# Side-chain swaps in a minibinder against a glutamine amidotransferase domain

The starting design was a 67-residue minibinder that laid two helices and nearby loops across a largely helical, leucine-rich patch of its target, a glutamine amidotransferase type-2 domain-containing protein from Gammaproteobacteria. All structures and binding outcomes here were computed, and none was measured.

Target sequence: MCVIVHKPRDARIPADLLEASLRLNADGWGLMGFDADGELVVERHAETDADAIRAALEAHPEGELVLHLRQRTRGSNEKVNAHPFKIADGLYLMHNGTLPLGGRVPGRSDTWHLVNDLLRPLHGRYPGLLADEVFLQLLELGLKPENKVVLLDAKNSGLAILNRAHGAEFEGLWLSNTRWIDRSRLPLADPPQPQQRSYPADRLNFG

Starting binder: RRRSAAVVRLKDGYSVEIYAPDDDDLEKFRRNLRFLRRSFSDDDLLRILRDFAIIAAGAGIELRVRR

In silico complex, binder last:
């Protein structure tokens, strides 16, 4: 398991949220997004370094960023399983959850198999598919609610968050879960309630 | 386990049977597939669906292709 934090341009990741998240997710980290000028930001790190994470966030205070903090459940070659995963030039993925994938290549995560066995070949054959809203809704339907996927597409300067409704909103941020954040260290109210972005299943667009 | 089914007919005589654990997921899948069909040839769509089916099985969605 892990935690993903989406930071819009006009929000900040508070230090206490970062510290509480790192308490339970200290097996690597990654960052992706767009800086203040819209230029791509991508970092992948096998080892967690709280000072490096703070410095990376402070380097882009007005950026739209997605932070992935990894909790290792299994692995060899820690960097090969680090997020974000590259699908193609300018196309990246972060994932929180467990998929029914893996076992084909030892030491590679379920996310590695999603990217290398499915999404890279699909993109190579159908370059517009992972930007297609209808296909992304089909992909979202194929994921269980516990699986959150963030897709970055630098060509369109965009981020898509699959299963966003099953995460949490906090102080202008989106969190992929609150289960892996040390609530004993963070003075949070009860976790997530912004039901406004959730809509009944019969009201999902496309649909 | 799979209670509900739907069929989407493709352009060239193929059809896709969709099985899902509940009617809401089934209808969403059916609608999106019919919409996606407008963008791809049947051969391309069937290739996409073959790769996608691995992910969808985790959500209890099964696809069967008929001619």
């Amino acid at each position: 398991m892990c935690v993903i934090v989406h930071k819009p341009r006009d929000a900040r990741i508070p230090a206490d949220l970062l510290e509480a998240s790192l308490r339970l997710n200290a097996d690597g980290w990654g960052l992706m997004g767009f800086d203040a000028d819209g230029e791509l930001v991508v970092e992948r790190h096998a080892e967690t370094d709280a000072d490096a994470i703070r410095a990376a966030l402070e380097a882009h205070p007005e950026g739209e960023l997605v932070l992935h903090l990894r909790q290792r459940t299994r692995g060899s070659n820690e960097k090969v399983n680090a997020h974000p995963f590259k699908i193609a030039d300018g196309l990246y993925l972060m994932h929180n959850g467990t998929l029914p994938l893996g076992g084909r290549v030892p030491g590679r995560s379920d996310t590695w198999h999603l990217v290398n066995d499915l999404l890279r070949p699909l993109h190579g054959r159908y370059p517009g598919l992972l930007a297609d809203e209808v296909f992304l809704q089909l992909l979202e339907l194929g994921l269980k609610p516990e699986n959150k996927v963030v897709l970055l597409d630098a060509k369109n300067s965009g981020l898509a968050i699959l299963n966003r409704a099953h995460g949490a909103e906090f102080e202008g941020l989106w969190l992929s879960n609150t289960r892996w954040i040390d609530r004993s260290r963070l003075p949070l109210a009860d976790p997530p309630q912004p039901q406004q972005r959730s809509y009944p299943a019969d009201r999902l667009n496309f649909g | 386990r799979r209670r509900s089914a739907a069929v989407v007919r493709l352009k060239d005589g193929y059809s896709v049977e969709i099985y899902a654990p509940d009617d809401d997921d089934l209808e969403k899948f059916r609608r999106n597939l019919r919409f996606l069909r407008r963008s791809f040839s049947d051969d391309d769509l069937l290739r996409i669906l073959r790769d996608f089916a691995i992910i969808a099985a985790g959500a209890g969605i099964e696809l069967r292709v008929r001619r």

The binder's first helix rested on target Val134, Leu138 and Leu141, while its second stretched from target Tyr126 to Leu101 and Gly142. Each variant made one swap in the parent sequence, meaning the best design up to that point.

## 1. Asn32Leu

Binder Asn32, in the first helix, lay against target Val134 and Leu138. There was reason to expect that Asn32Leu made binding much weaker. The variant could not be placed reliably on the target, so contacts offered no explanation, though the polar amide may have mattered despite its greasy neighbours. The parent sequence stood.

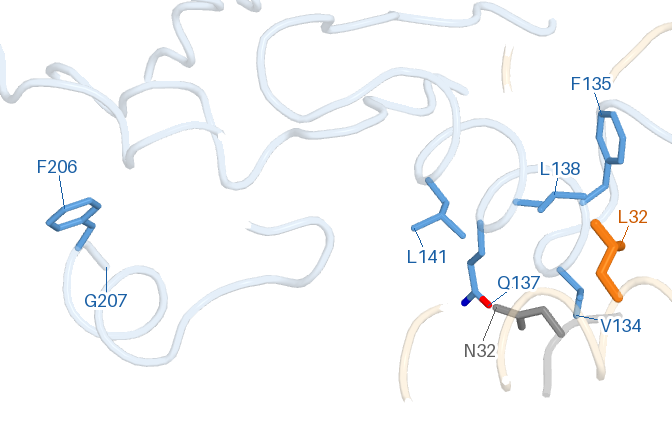
Asn32Leu is shown near target Val134, Gln137 and Leu138, with the old side chain gray, the new one orange and target residues blue. Each close-up shows one of several predicted models, with close polar atoms joined by dashes; the text follows the consensus of the predictions, so the two can differ.

## 2. Ala59Tyr

Binder Ala59, in the second helix, sat against target Gly142. Checked in silico, Ala59Tyr looked like a downgrade and was dropped. No dependable bound arrangement emerged; an aromatic ring was perhaps too bulky so near the target backbone.

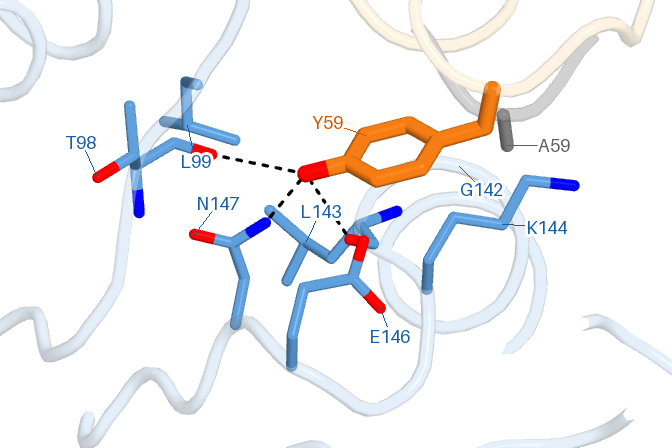
Ala59Tyr is shown with target Gly142, Leu143 and Lys144.

## 3. Arg47Asp

Binder Arg47, in the second helix, touched target Arg125, another positively charged residue. It seemed that Arg47Asp left predicted affinity much higher. The aspartate formed a salt bridge with target Arg125, and both touched and hydrogen-bonded to target Tyr126. Binder Asp51 also gained a salt bridge to that arginine. Turning repulsion into attraction probably explained the gain, and the swap entered the parent sequence.

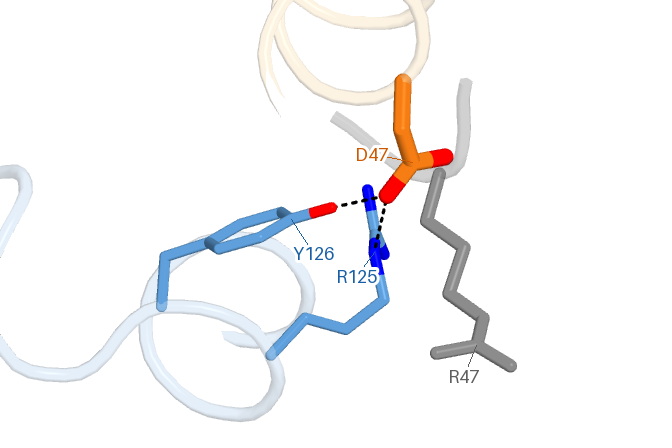
Arg47Asp is shown with target Arg125 and Tyr126.

## 4. Asp23Asn

Binder Asp23, in the first helix, only grazed target Pro200. Asp23Asn was expected to make binding neither stronger nor weaker. The neutral amide found no lasting partner on the target, suggesting that the charge had contributed little. Aspartate was retained.

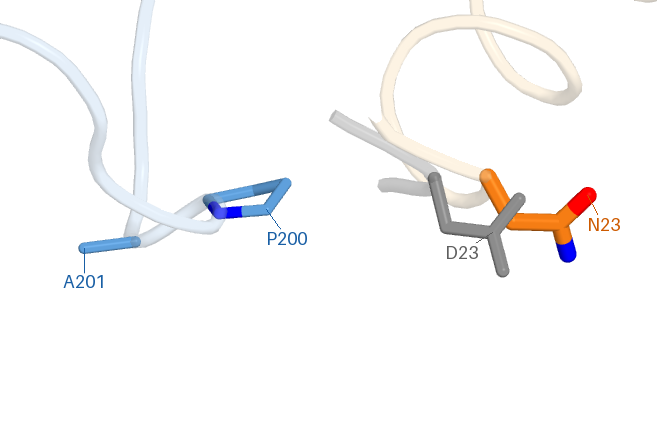
Asp23Asn is shown with target Pro200 and Ala201.

## 5. Asp23Gly

The same binder aspartate, at the edge of target Pro200, next lost its side chain altogether. In silico, Asp23Gly looked like a wash. Glycine, like asparagine, made no persistent contact, so this position probably lay outside the working interface. The parent sequence was unchanged.

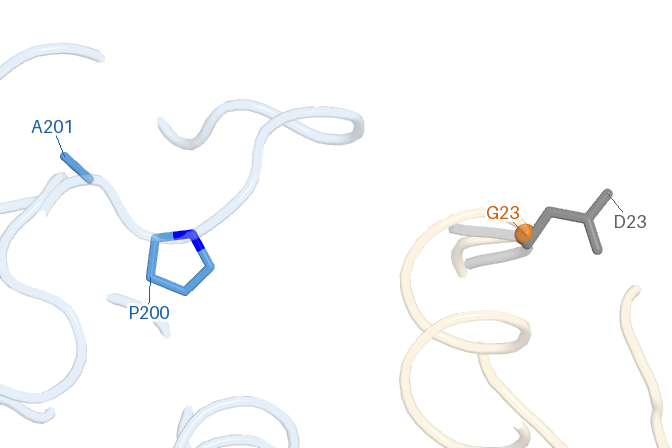
Asp23Gly is shown with target Pro200 and Ala201.

## 6. Asn32Met

In the current parent sequence, binder Asn32 touched target Val134 and Leu138 and also hydrogen-bonded to Gln137. Asn32Met appeared to leave modelled affinity far lower and was set aside.

Methionine touched the same residues without the hydrogen bond. Binder Asp25 and Lys28 came away from target Leu141, and Asp47 stopped packing against target Tyr126, although the second helix gained contacts with target Gly142 and Lys144. Since leucine had also fared badly, the position seemed to prefer a compact polar amide to a hydrophobic chain.

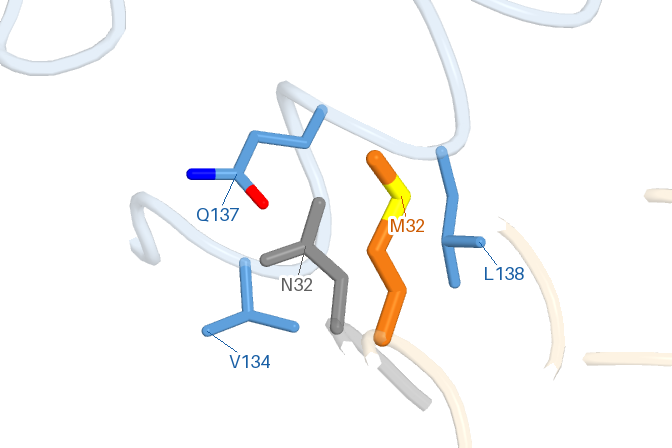
Asn32Met is shown with target Val134, Gln137 and Leu138.

## 7. Phe52His

Binder Phe52, in the second helix, nestled among target Phe135, Leu138 and Leu139. There was reason to expect weaker binding from Phe52His, so phenylalanine stayed. Histidine kept those neighbours and added a hydrogen bond to the backbone of target Leu138. That bond probably did not repay the cost of taking a polar ring out of water and into hydrophobic surroundings.

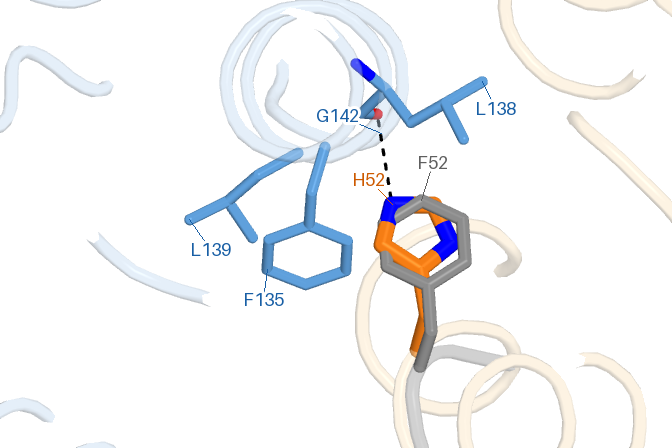
Phe52His is shown with target Phe135, Leu138 and Leu139.

## 8. Phe40Tyr

Binder Phe40, in the loop between the helices, leaned on target Tyr126 and Leu129. Checked computationally, Phe40Tyr looked like an upgrade and joined Arg47Asp in the parent sequence. Tyrosine touched the same residues, so the contacts did not explain the gain. Its hydroxyl may have suited a partly exposed site while the ring preserved the packing.

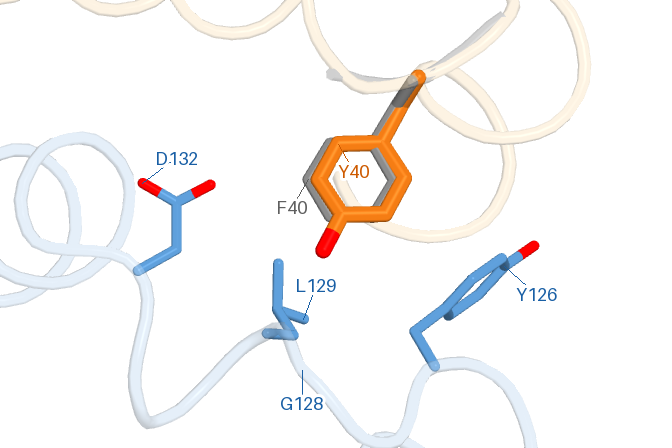
Phe40Tyr is shown with target Tyr126 and Leu129, the old binder overlaid on the new pose.

## 9. Ile55Leu

Binder Ile55, in the second helix, contacted target Leu114, Leu118 and Leu139. It seemed that Ile55Leu left computed affinity higher, and the swap was carried forward.

The binder shifted, with leucine resting on target Leu118 and Gly142. Binder Ile48 gained contact with target Leu122, while binder Phe52 and Ile54 parted from target Gly142 and Leu118, respectively. Leucine and isoleucine are the same size but branch differently, so a better-fitting shape, or leucine's greater liking for helices, may have been responsible.

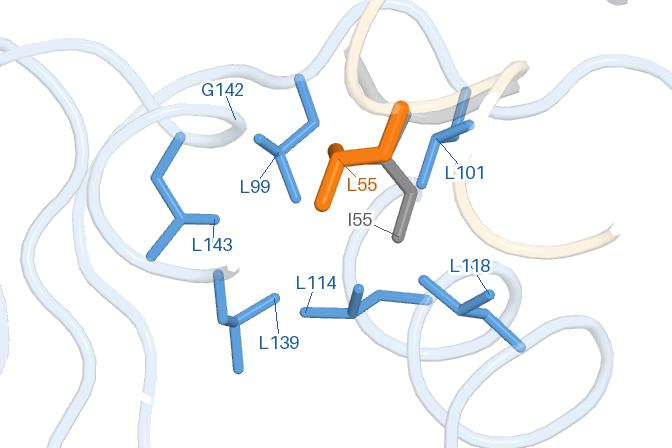
Ile55Leu is shown with target Leu114, Leu118, Leu139 and Gly142, the old binder overlaid on the new pose.

## 10. Leu63Arg

Binder Leu63, in the third strand, had no regular contact with the target. Leu63Arg was expected to weaken binding greatly and was not kept. Arginine made no such contact either, but binder Phe52 lost target Phe135 while binder Leu36 gained target Leu138. The damage was probably indirect, with a charge disturbing the binder's own hydrophobic packing.

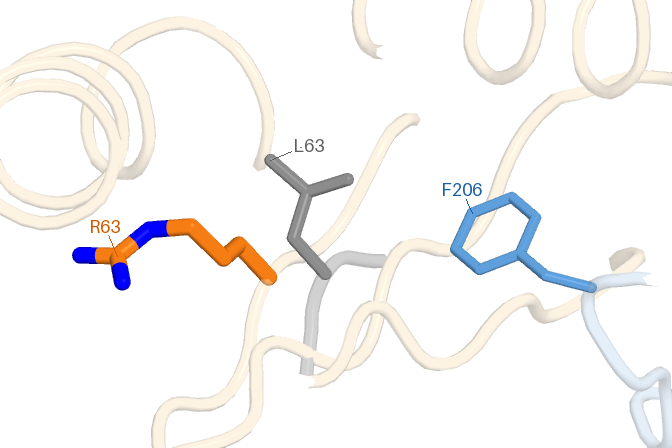
Leu63Arg is shown with target Phe206.

## 11. Ile54Arg

Binder Ile54, in the second helix, just brushed target Leu101. In silico, Ile54Arg looked about level with the parent sequence, which was retained. Arginine lay more fully against that leucine and the binder moved. This was plausibly a rim position, where a long side chain could pack while leaving its charge in water.

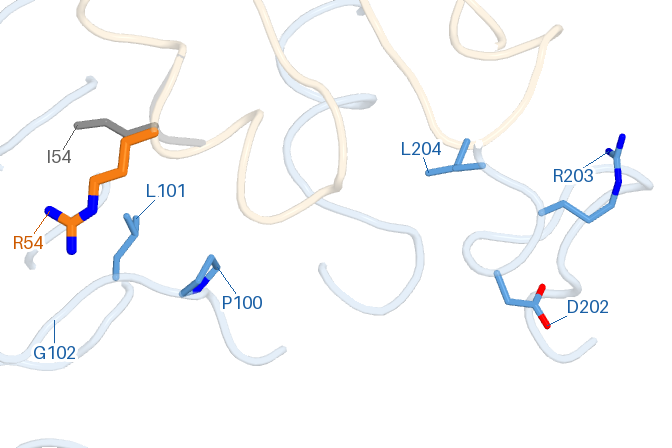
Ile54Arg is shown with target Pro100, Leu101 and Gly102.

## 12. Val65Ile

Binder Val65, in the third strand, had no consistent partner on the target. Val65Ile seemed to leave predicted affinity about where it was. Isoleucine also stayed clear of the interface, and the fold presumably accommodated its extra carbon. Valine was kept.

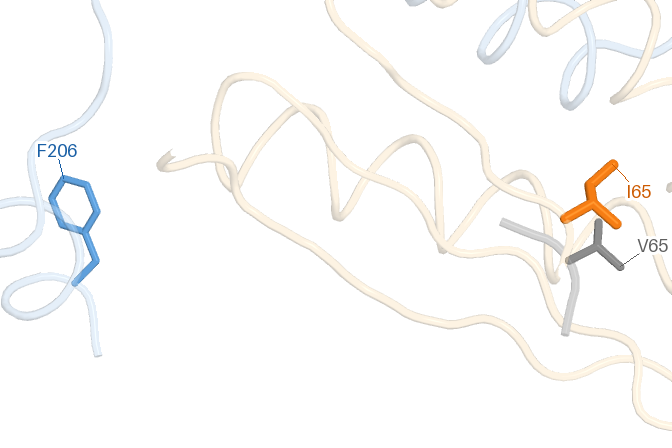
Val65Ile is shown with target Phe206.

## 13. Gly60Met

Binder Gly60, in the loop after the second helix, made no lasting target contact. There was reason to expect much weaker binding from Gly60Met, and it was discarded. The new residue formed a backbone hydrogen bond with target Tyr199, but among other rearrangements, binder Phe52 lost target Phe135 and binder Leu55 lost target Gly142. The turn may have needed backbone angles that glycine adopts most easily.

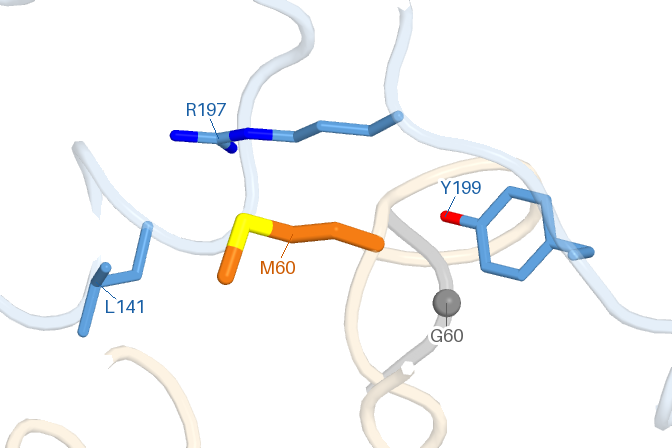
Gly60Met is shown with target Leu141, Arg197 and Tyr199.

## 14. Gly60Val

The same binder glycine, still without a target partner, was next swapped for valine. Checked in silico, Gly60Val looked like a large downgrade, so glycine remained. Valine reached target Pro145, but the binder shifted, and its Ile48, Phe52 and Leu55 lost target Leu122, Phe135 and Gly142, respectively, despite gains elsewhere. Together with methionine, this suggested that the loop tolerated side chains poorly.

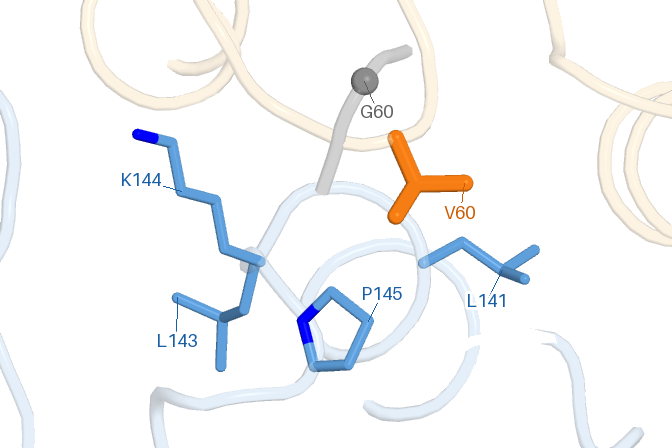
Gly60Val is shown with target Lys144 and Pro145, the old binder overlaid on the new pose.

## 15. Leu36Val

Binder Leu36, in the first helix, pressed against target Val134 and Phe135. Leu36Val appeared to leave predicted affinity far lower and was dropped. Valine kept those partners and added target Leu138, but the binder moved and its Phe52 lost target Phe135. A shorter side chain, branched next to the backbone, probably filled the space less well and was less suited to a helix.

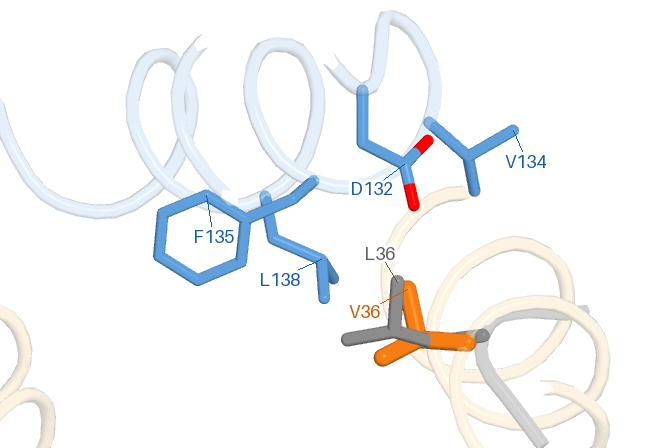
Leu36Val is shown with target Val134, Phe135 and Leu138.

## 16. Ala59Leu

Binder Ala59 now touched target Gly142 and Lys144. Ala59Leu was expected to make binding much weaker and was not adopted. Leucine additionally reached target Pro100 and Leu143, but the binder shifted, losing the hydrogen bond from its Asn32 to target Gln137 and the contact from its Ile61 to target Leu141. As with tyrosine, extra bulk probably prevented a close approach.

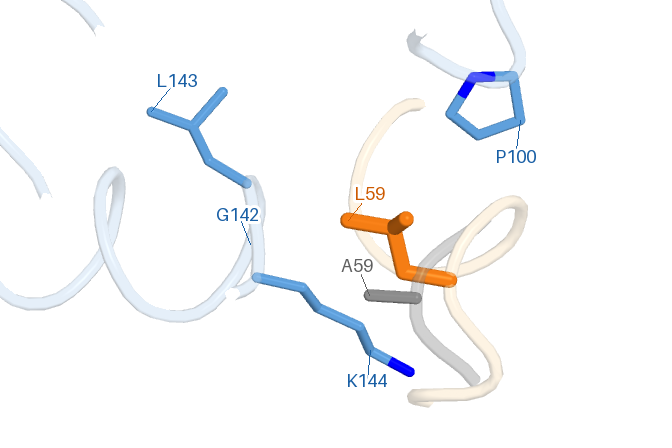
Ala59Leu is shown with target Pro100, Gly142, Leu143 and Lys144, the old binder overlaid on the new pose.

## The final design and what the target favors

The best design was Phe40Tyr + Arg47Asp + Ile55Leu. It was predicted to bind far better than the start, with a confidently modelled interface.

Final binder: RRRSAAVVRLKDGYSVEIYAPDDDDLEKFRRNLRFLRRSYSDDDLLDILRDFAILAAGAGIELRVRR

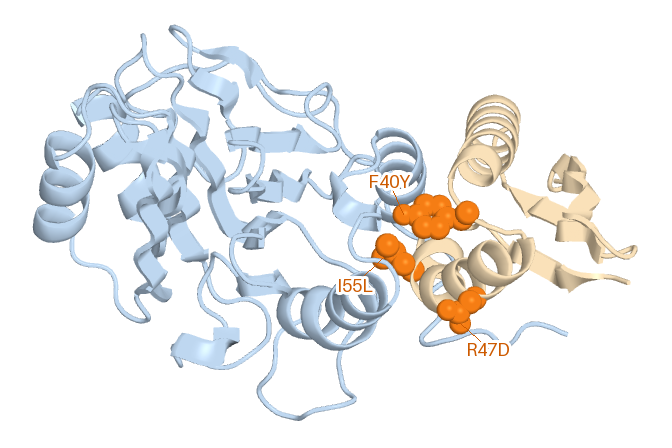
The final complex is shown with the target pale blue, the binder pale orange and the side chains that differ from the start as orange spheres.

The predictions favored a hydrophobic centre with well-matched polar edges. Binder Leu36, Phe52 and Leu55 covered the target patch around Leu118, Phe135 and Leu139, accompanied by binder Phe29 and Ile48, which were never varied. Leucine was preferred to valine at 36 and to isoleucine at 55, and phenylalanine to histidine at 52. At the edges, the models favored aspartate at binder position 47, joining Asp51 opposite target Arg125, along with tyrosine at 40 beside target Tyr126 and asparagine at 32 facing target Gln137.

The predictions argued against a positive charge facing target Arg125, hydrophobic replacements for binder Asn32, and added bulk at binder Ala59 or Gly60. They also disfavored arginine at binder position 63, although it lay off the interface, whereas the swaps tried at 23, 54 and 65 made little difference. Overall, they favored side chains that matched the local charge, polarity and space over those that merely touched more of the target.